User: The target is cysteine dioxygenase from Streptomyces: MQPPREHPVTVAEFAGLACSIAADRSQWEHLVAYDATTRWNHLLRTGPGYEAWLLSWVPGQGSGLHDHGRSSGVLTVLVGTLTERTGRGMRALSEGAQRVFAPGYVHEVVNDTLEPAASLHVYYPGLTEMPMHTSGRCAAHTDPRPVNA
The starting design is a 65-residue minibinder: EKFKKIIKVFEKAEDFNKFAAKIEKKNKYVIDIDKGKIDGEDYLVYEFYDIKTGELIAKLLLKLR

This is the structural model for those sequences.
């Protein structure tokens, strides 16, 4: 009868949630700020088995190479364009694109354009750690801990 | 390069979601989600890639109208 909520809901449901938020600019657009000295982030929502975060990226800002511990994630580009980098190459993510990743996926997200960008990140389960990977090594760096991308 | 191993087109969101959930349960994929167009029709397109090899495993399309 009642679903065990240790289980996250499906990819499609989390991607759909993210799309629903992205499509309704009134839920996020007024909250987004850009900060050239410390990359801005904002916890938008928590729900059963997930967290949703808003992140912004002025030109040149990046997350550094990291993973998300036990969490899966849905990255949705709200404004502008972001580049995802992995050991396999780079991928441009334009406005409206979504990238869903399983636990253990290592990537870096960067704004290498001349325009500001913003993104919505849904993590399921919510983040408890975000290990950094520098030069192919996992390392905790000086980044503010809860969210890099 | 021609290995799109599963390609399925759906007209109803609930059927799409059920099928996607079956694939996703293995928790071994990276999924690209974007819009695509086929014969002038808009689709929501999921592409599942193996997290280790990067190979395309499945492509699921949901008609948006």
């Amino acid at each position: 009868m009642q679903p065990p909520r240790e289980h996250p809901v499906t990819v499609a449901e989390f991607a759909g949630l993210a799309c629903s938020i992205a499509a309704d600019r009134s839920q996020w657009e007024h909250l987004v700020a850009y900060d050239a000295t410390t990359r801005w982030n904002h916890l938008l929502r928590t729900g059963p088995g997930y967290e949703a975060w808003l992140l912004s990226w002025v030109p040149g800002q990046g997350s550094g190479l990291h993973d998300h511990g036990r969490s899966s994630g849905v990255l949705t580009v709200l404004v502008g364009t972001l580049t995802e980098r992995t050991g396999r190459g780079m991928r441009a993510l334009s406005e409206g694109a979504q990238r869903v990743f399983a636990p253990g996926y290592v990537h870096e997200v960067v704004n290498d354009t001349l325009e500001p960008a913003a993104s919505l990140h849904v993590y399921y389960p919510g983040l408890t750690e975000m290990p950094m990977h520098t030069s192919g090594r996992c390392a905790a760096h000086t980044d503010p801990r809860p969210v890099n991308a | 390069e021609k290995f799109k191993k599963i390609i399925k087109v759906f007209e109803k969101a609930e059927d799409f979601n059920k099928f996607a959930a079956k694939i996703e349960k293995k928790n071994k994929y990276v999924i690209d989600i974007d819009k695509g167009k086929i014969d002038g029709e808009d689709y929501l397109v999921y592409e599942f890639y193996d997290i280790k090899t990067g190979e395309l495993i499945a492509k699921l399309l949901l008609k948006l109208r």
Where do they meet?

Model: The binder's second strand pairs with a target strand: Tyr29, Ile31 and Ile33 form backbone hydrogen bonds with target Ala102, Val100 and Gln98. Asp32 makes salt bridges with target Arg91 and Arg99, while the binder's helix rests against target Val11 and Ala12. All structures and outcomes here are computed, with no experiments behind them. Residues belong to the binder unless marked as the target's.

User: Tell me whether Y29E with I51D affects binding.

Model: It seems to: predicted binding weakens. Tyr29 pairs with target Ala102 and loop residue Ile51 leans on target Tyr105, but the variant has no reliable placement. Carboxylates may suit this largely nonpolar patch poorly, though neither substitution can be singled out.

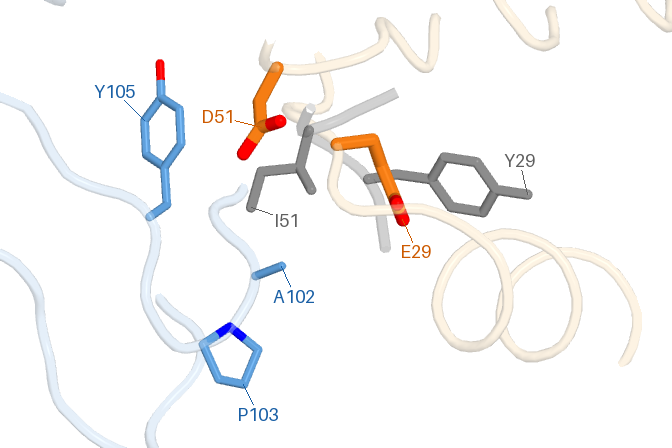
I51D and Y29E near target Ala102, Pro103 and Tyr105, with old side chains gray, new ones orange and target residues blue. These views use one predicted model apiece and draw its polar contacts as dashes; only those that persist from model to model count as bonds in the text.

User: In the model, do D32L and K52I tighten or loosen the complex?

Model: They loosen it, leaving its geometry uncertain. Lys52 bonds to target Arg88 through its backbone, which isoleucine could also do. Leucine cannot replace Asp32's salt bridges, making that the likelier cost.

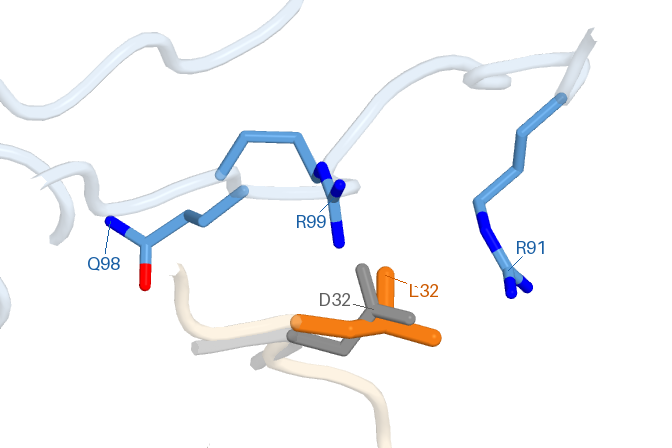
D32L beside target Arg91 and Arg99.

User: Predict the consequence of I33L for target engagement.

Model: Probably weaker engagement. Ile33 fits against target Gln98 and Val100, whereas the leucine variant docks unconvincingly. This strand position may prefer a beta-branched side chain, which favors an extended backbone.

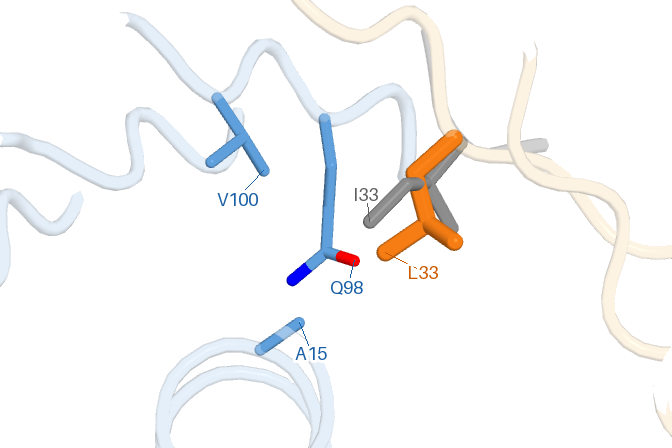
I33L near target Ala15, Gln98 and Val100.

User: Suppose N27L, D32W, I51V and K52Y are introduced. What happens?

Model: Binding is expected to weaken, and no dependable pose emerges. Asn27 has no steady contact, but the other substitutions remove the charge facing target Arg91 and Arg99 and alter the loop meeting target Tyr105 and Arg88. Any could contribute.

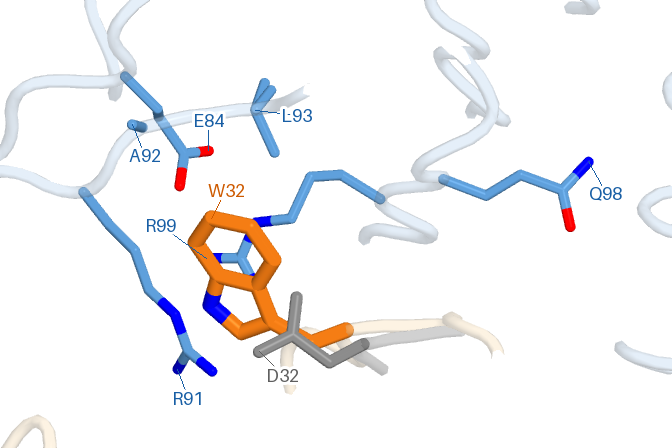
D32W among target Glu84, Arg91 and Arg99.

User: Would K4R with I51M help or hurt the interaction?

Model: Help greatly, the prediction says. Ile51 contacts only target Tyr105, while the longer, flexible methionine also reaches target Ala102 and Gly104. Position 4 has no steady contact either way, so methionine's wider packing is the plausible, though unisolated, cause. Although Ile31 loses contact with target Val11, this becomes the working design.

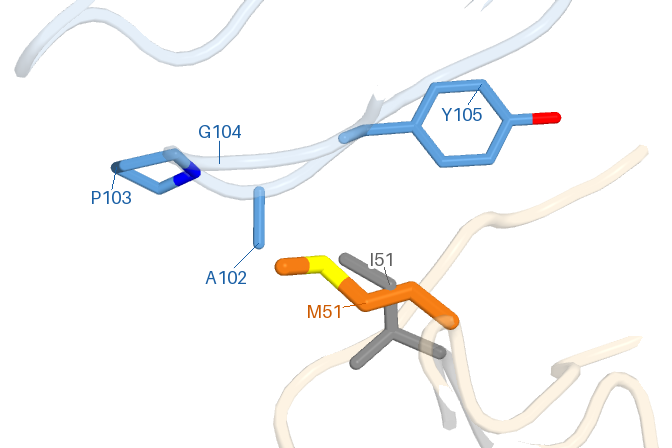
I51M against target Ala102, Gly104 and Tyr105.

User: Tell me whether adding K35R and K52N affects binding.

Model: It seems to: predicted binding improves, and both are kept. Arg35 grazes target Cys19, where lysine has no steady contact. Asn52 retains the backbone bond to target Arg88. These small differences don't clearly explain the gain.

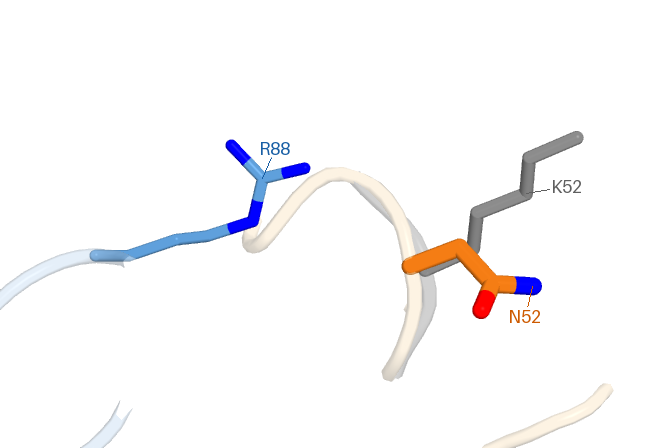
K52N beside target Arg88.

User: Do K28R, Y29L, V30M and D32I tighten or loosen the modelled complex?

Model: They loosen it greatly. Lys28 brushes target Pro103, Tyr29 lies against target Ala102, and Val30 meets target Arg99, Phe101 and Tyr105. The variant cannot be placed confidently, perhaps because it reshapes this stretch while removing Asp32's charge.

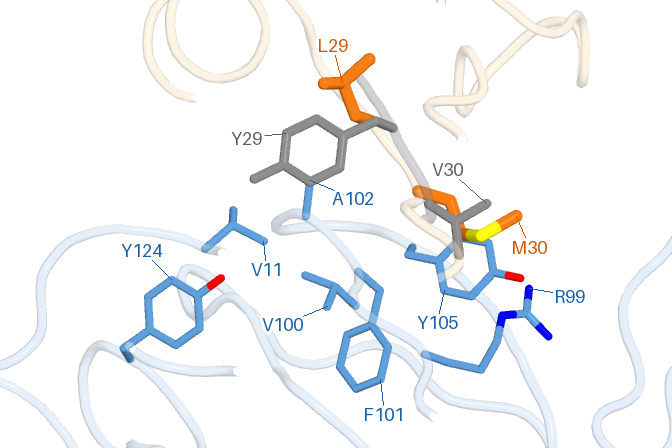
V30M and Y29L near target Phe101, Ala102 and Tyr105.

User: What do you predict for N17D with I33V?

Model: Probably weaker engagement. In the helix, Asn17 only skims target Ala12; Asp17 hydrogen-bonds to target Thr10 but sits near the like charge of target Glu13. Val33 keeps its pairing with target Gln98 but no longer reaches target Val100. Repulsion and lost packing may outweigh the gains, which include Phe16 meeting target Ala12.

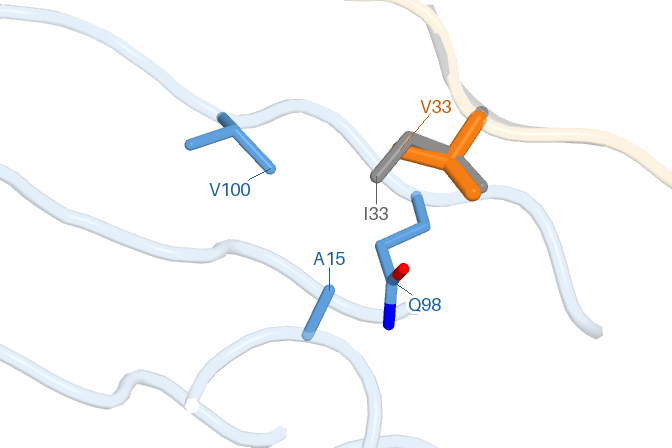
I33V near target Gln98 and Val100.

User: Suppose N17D and I33V come with K25R and Y46F. What then?

Model: Binding is predicted to improve, and all four enter the working design. Asp17 and Val33 behave as before, position 25 has no steady contact, and Asn52 loses its bond to target Arg88. On the third strand, Tyr46 only grazes target Val11 and Ala12, whereas Phe46 settles against target Ala12 and Ala15. Dropping the hydroxyl plausibly suits those nonpolar alanines, though K25R may share the credit.

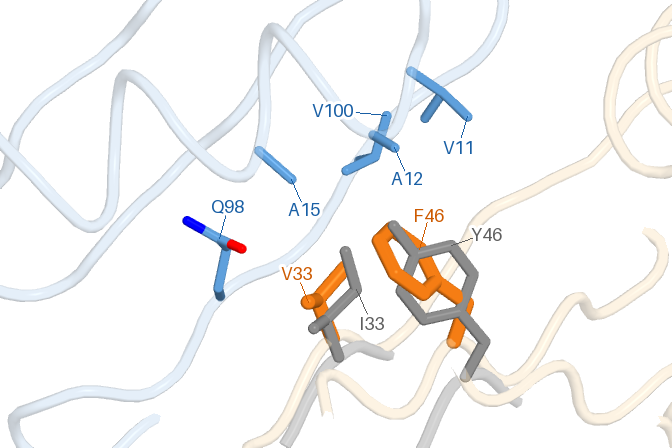
I33V and Y46F near target Ala12, Ala15 and Gln98.

User: Would E24I with N27Y help or hurt?

Model: Hurt badly, in the prediction. Ile24 contacts target Val11 as Glu24 does, and position 27 still has no steady partner. Elsewhere, Val30 loses target Phe101 and Phe46 loses target Ala12, while Tyr29 and Asp17 respectively pick them up. The binder may shift, but these mixed changes hardly explain so large a drop.

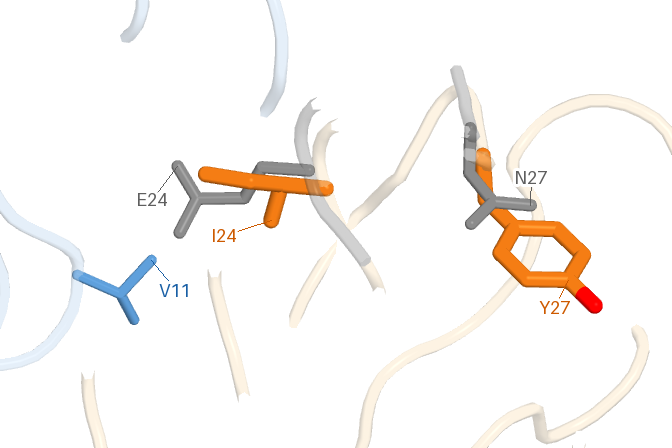
E24I and N27Y with target Val11.

User: Tell me whether V9R with L61Y affects binding.

Model: It doesn't appear to in the model, so the working design stands. Neither strand position steadily touches the target before or after, and a new contact between Phe46 and target Val11 brings no evident benefit.

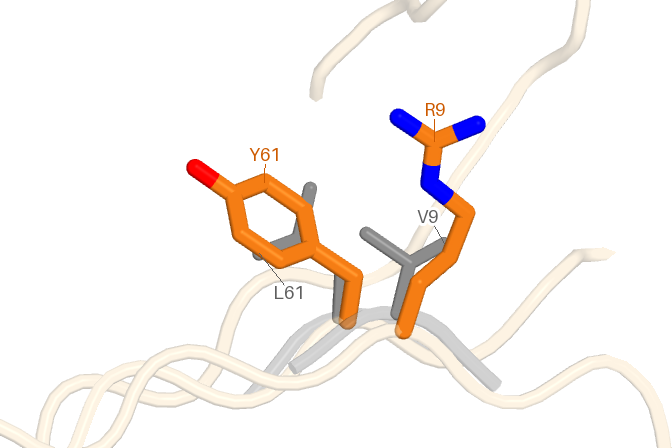
V9R and L61Y, with no target residue close enough to draw.

User: Do E14D and I31L tighten or loosen the computed complex?

Model: They loosen it. Leu31 keeps isoleucine's backbone bond and packing with target Val100, and position 14 stays off the interface, so the contacts offer no explanation. Lost beta-branching in the strand, or aspartate's poorer helix propensity, might matter.

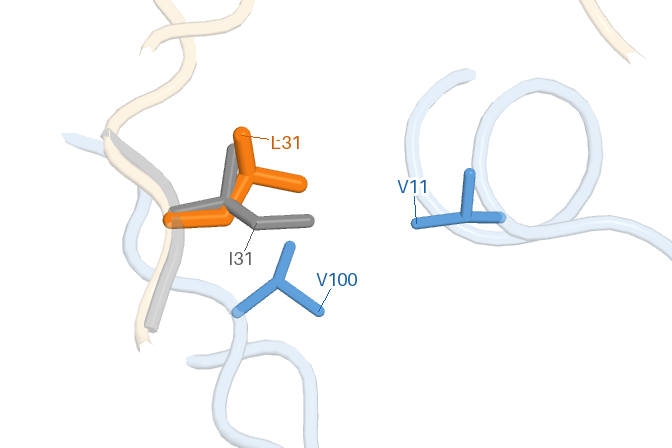
I31L near target Val11 and Val100.

User: Predict the consequence of E14Q, D17K, Y29D and D32K.

Model: Probably far weaker engagement, without a trustworthy pose. Glu14 has no steady partner, but Asp17 bonds to target Thr10 and Tyr29 rests on target Ala102. Lysine at 32 would also face target Arg91 and Arg99, presumably turning attraction into repulsion.

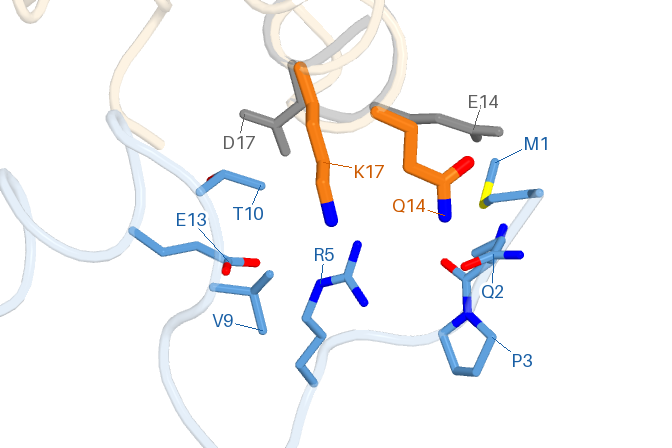
D17K and E14Q laid onto the earlier design's pose, near target Thr10 and Glu13.

User: Suppose the binder takes A20Y, V30T, V33F and R35S. What happens?

Model: Predicted binding falls sharply, and the docking becomes uncertain. Aromatics may crowd the places where Ala20 approaches target Val11 and Val33 meets target Gln98. Threonine would bring a hydroxyl to Val30's contact with target Phe101 and Tyr105. Arg35 has no steady contact to lose here.

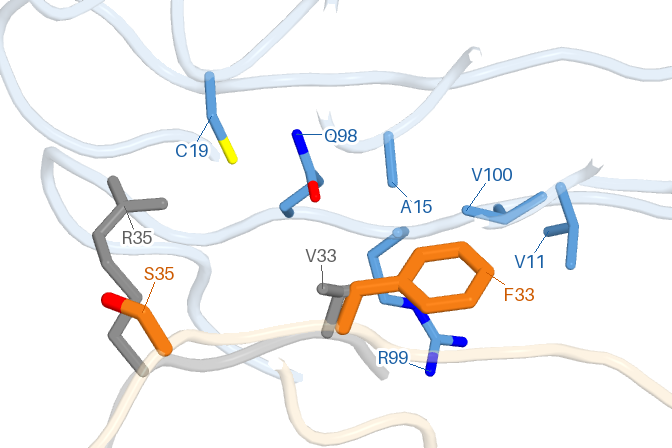
V33F and R35S laid onto the earlier design's pose, near target Cys19, Gln98 and Val100.

User: Would V30L with F46I help or hurt?

Model: Hurt considerably, according to the model, which finds no convincing arrangement. Val30 fits against target Phe101 and Tyr105, and Phe46 covers target Ala12 and Ala15. Both replacements remain hydrophobic, suggesting that shape matters at one or both positions.

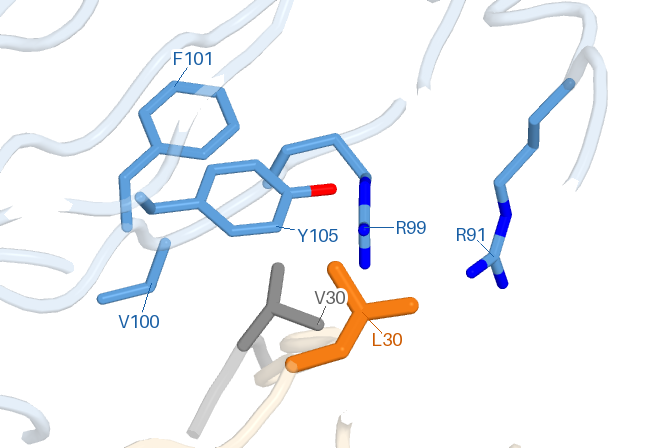
V30L near target Arg99, Phe101 and Tyr105.

User: Tell me whether R35L with G54K affects binding.

Model: It seems to: predicted binding weakens greatly. Position 35 has no steady contact either way. Gly54 just brushes target Arg88, while Lys54 presses against it, and Thr53 loses its backbone bond to that arginine. A long, positive side chain replacing glycine may distort the loop.

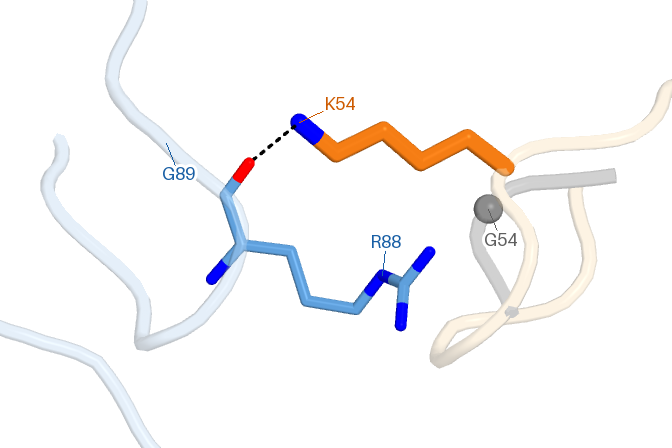
G54K beside target Arg88 and Gly89.

User: In the model, does L44A tighten or loosen the complex?

Model: It tightens the complex and joins the working design. Leu44, on the third strand, grazes target Cys19. Alanine has no steady contact, but Arg35 gains a hydrogen bond to target Gln98. The smaller side chain may give that arginine room to settle.

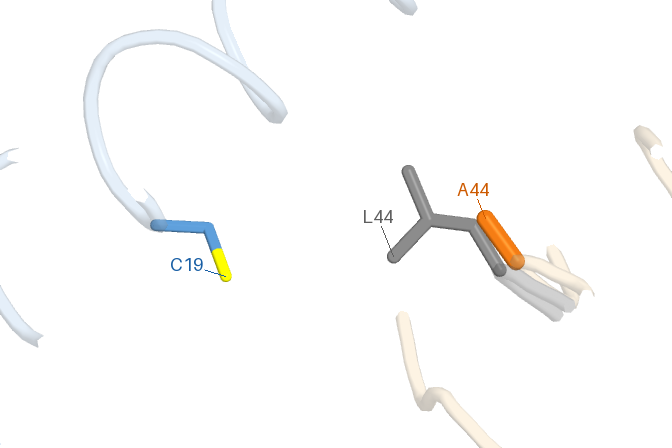
L44A near target Cys19.

User: Predict the consequence of D32F with L62I.

Model: Probably much weaker engagement. Phe32 lies against target Arg91 and Arg99 but cannot form aspartate's salt bridges. Ile62 gives up leucine's light touch on target Ala12, and Arg35 loses target Cys19 and Gln98. Packing seems a poor substitute for charge pairing, though L62I may contribute.

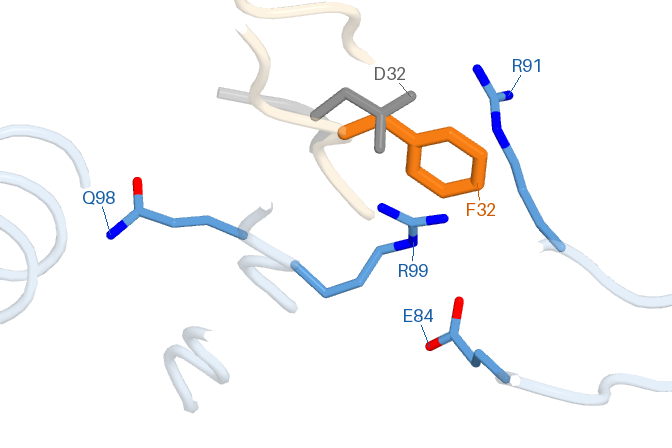
D32F beside target Arg91, Gln98 and Arg99.

User: Which design is best overall?

Model: The one carrying K4R, N17D, K25R, I33V, K35R, L44A, Y46F, I51M and K52N. Its interface is confidently modelled, and it is predicted to bind far better than the starting design: EKFRKIIKVFEKAEDFDKFAAKIERKNKYVIDVDRGKIDGEDYAVFEFYDMNTGELIAKLLLKLR

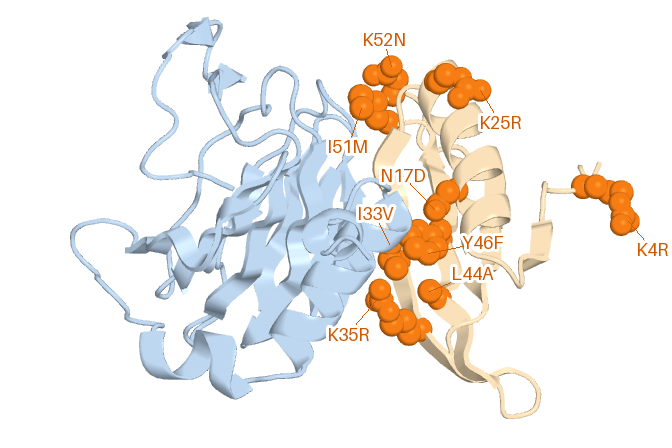
The whole final complex, target pale blue and binder pale orange, with side chains that differ from the start as orange spheres.

User: What does this target want from a binder?

Model: The predictions favor a strand whose positions 29, 31 and 33 pair with the backbone of target Ala102, Val100 and Gln98. It carries tyrosine at 29, nonpolar beta-branched residues at 30, 31 and 33, and aspartate at 32 facing target Arg91 and Arg99.

Around it, they favor flexible Met51 against target Ala102, Gly104 and Tyr105, aromatic Phe46 over target Ala12 and Ala15, and a small residue at 44, with Arg35 reaching target Gln98. The helix contributes Phe16, Asp17 and Glu24 against target Ala12, Thr10 and Val11, and the loop backbone bonds to target Arg88.

They argue against leucine at 33. From combined substitutions, and so less certainly, they also discourage removing the negative charge at 32, adding bulk or polarity at 30, placing acids at 29 or 51, and putting lysine at 54 beside target Arg88.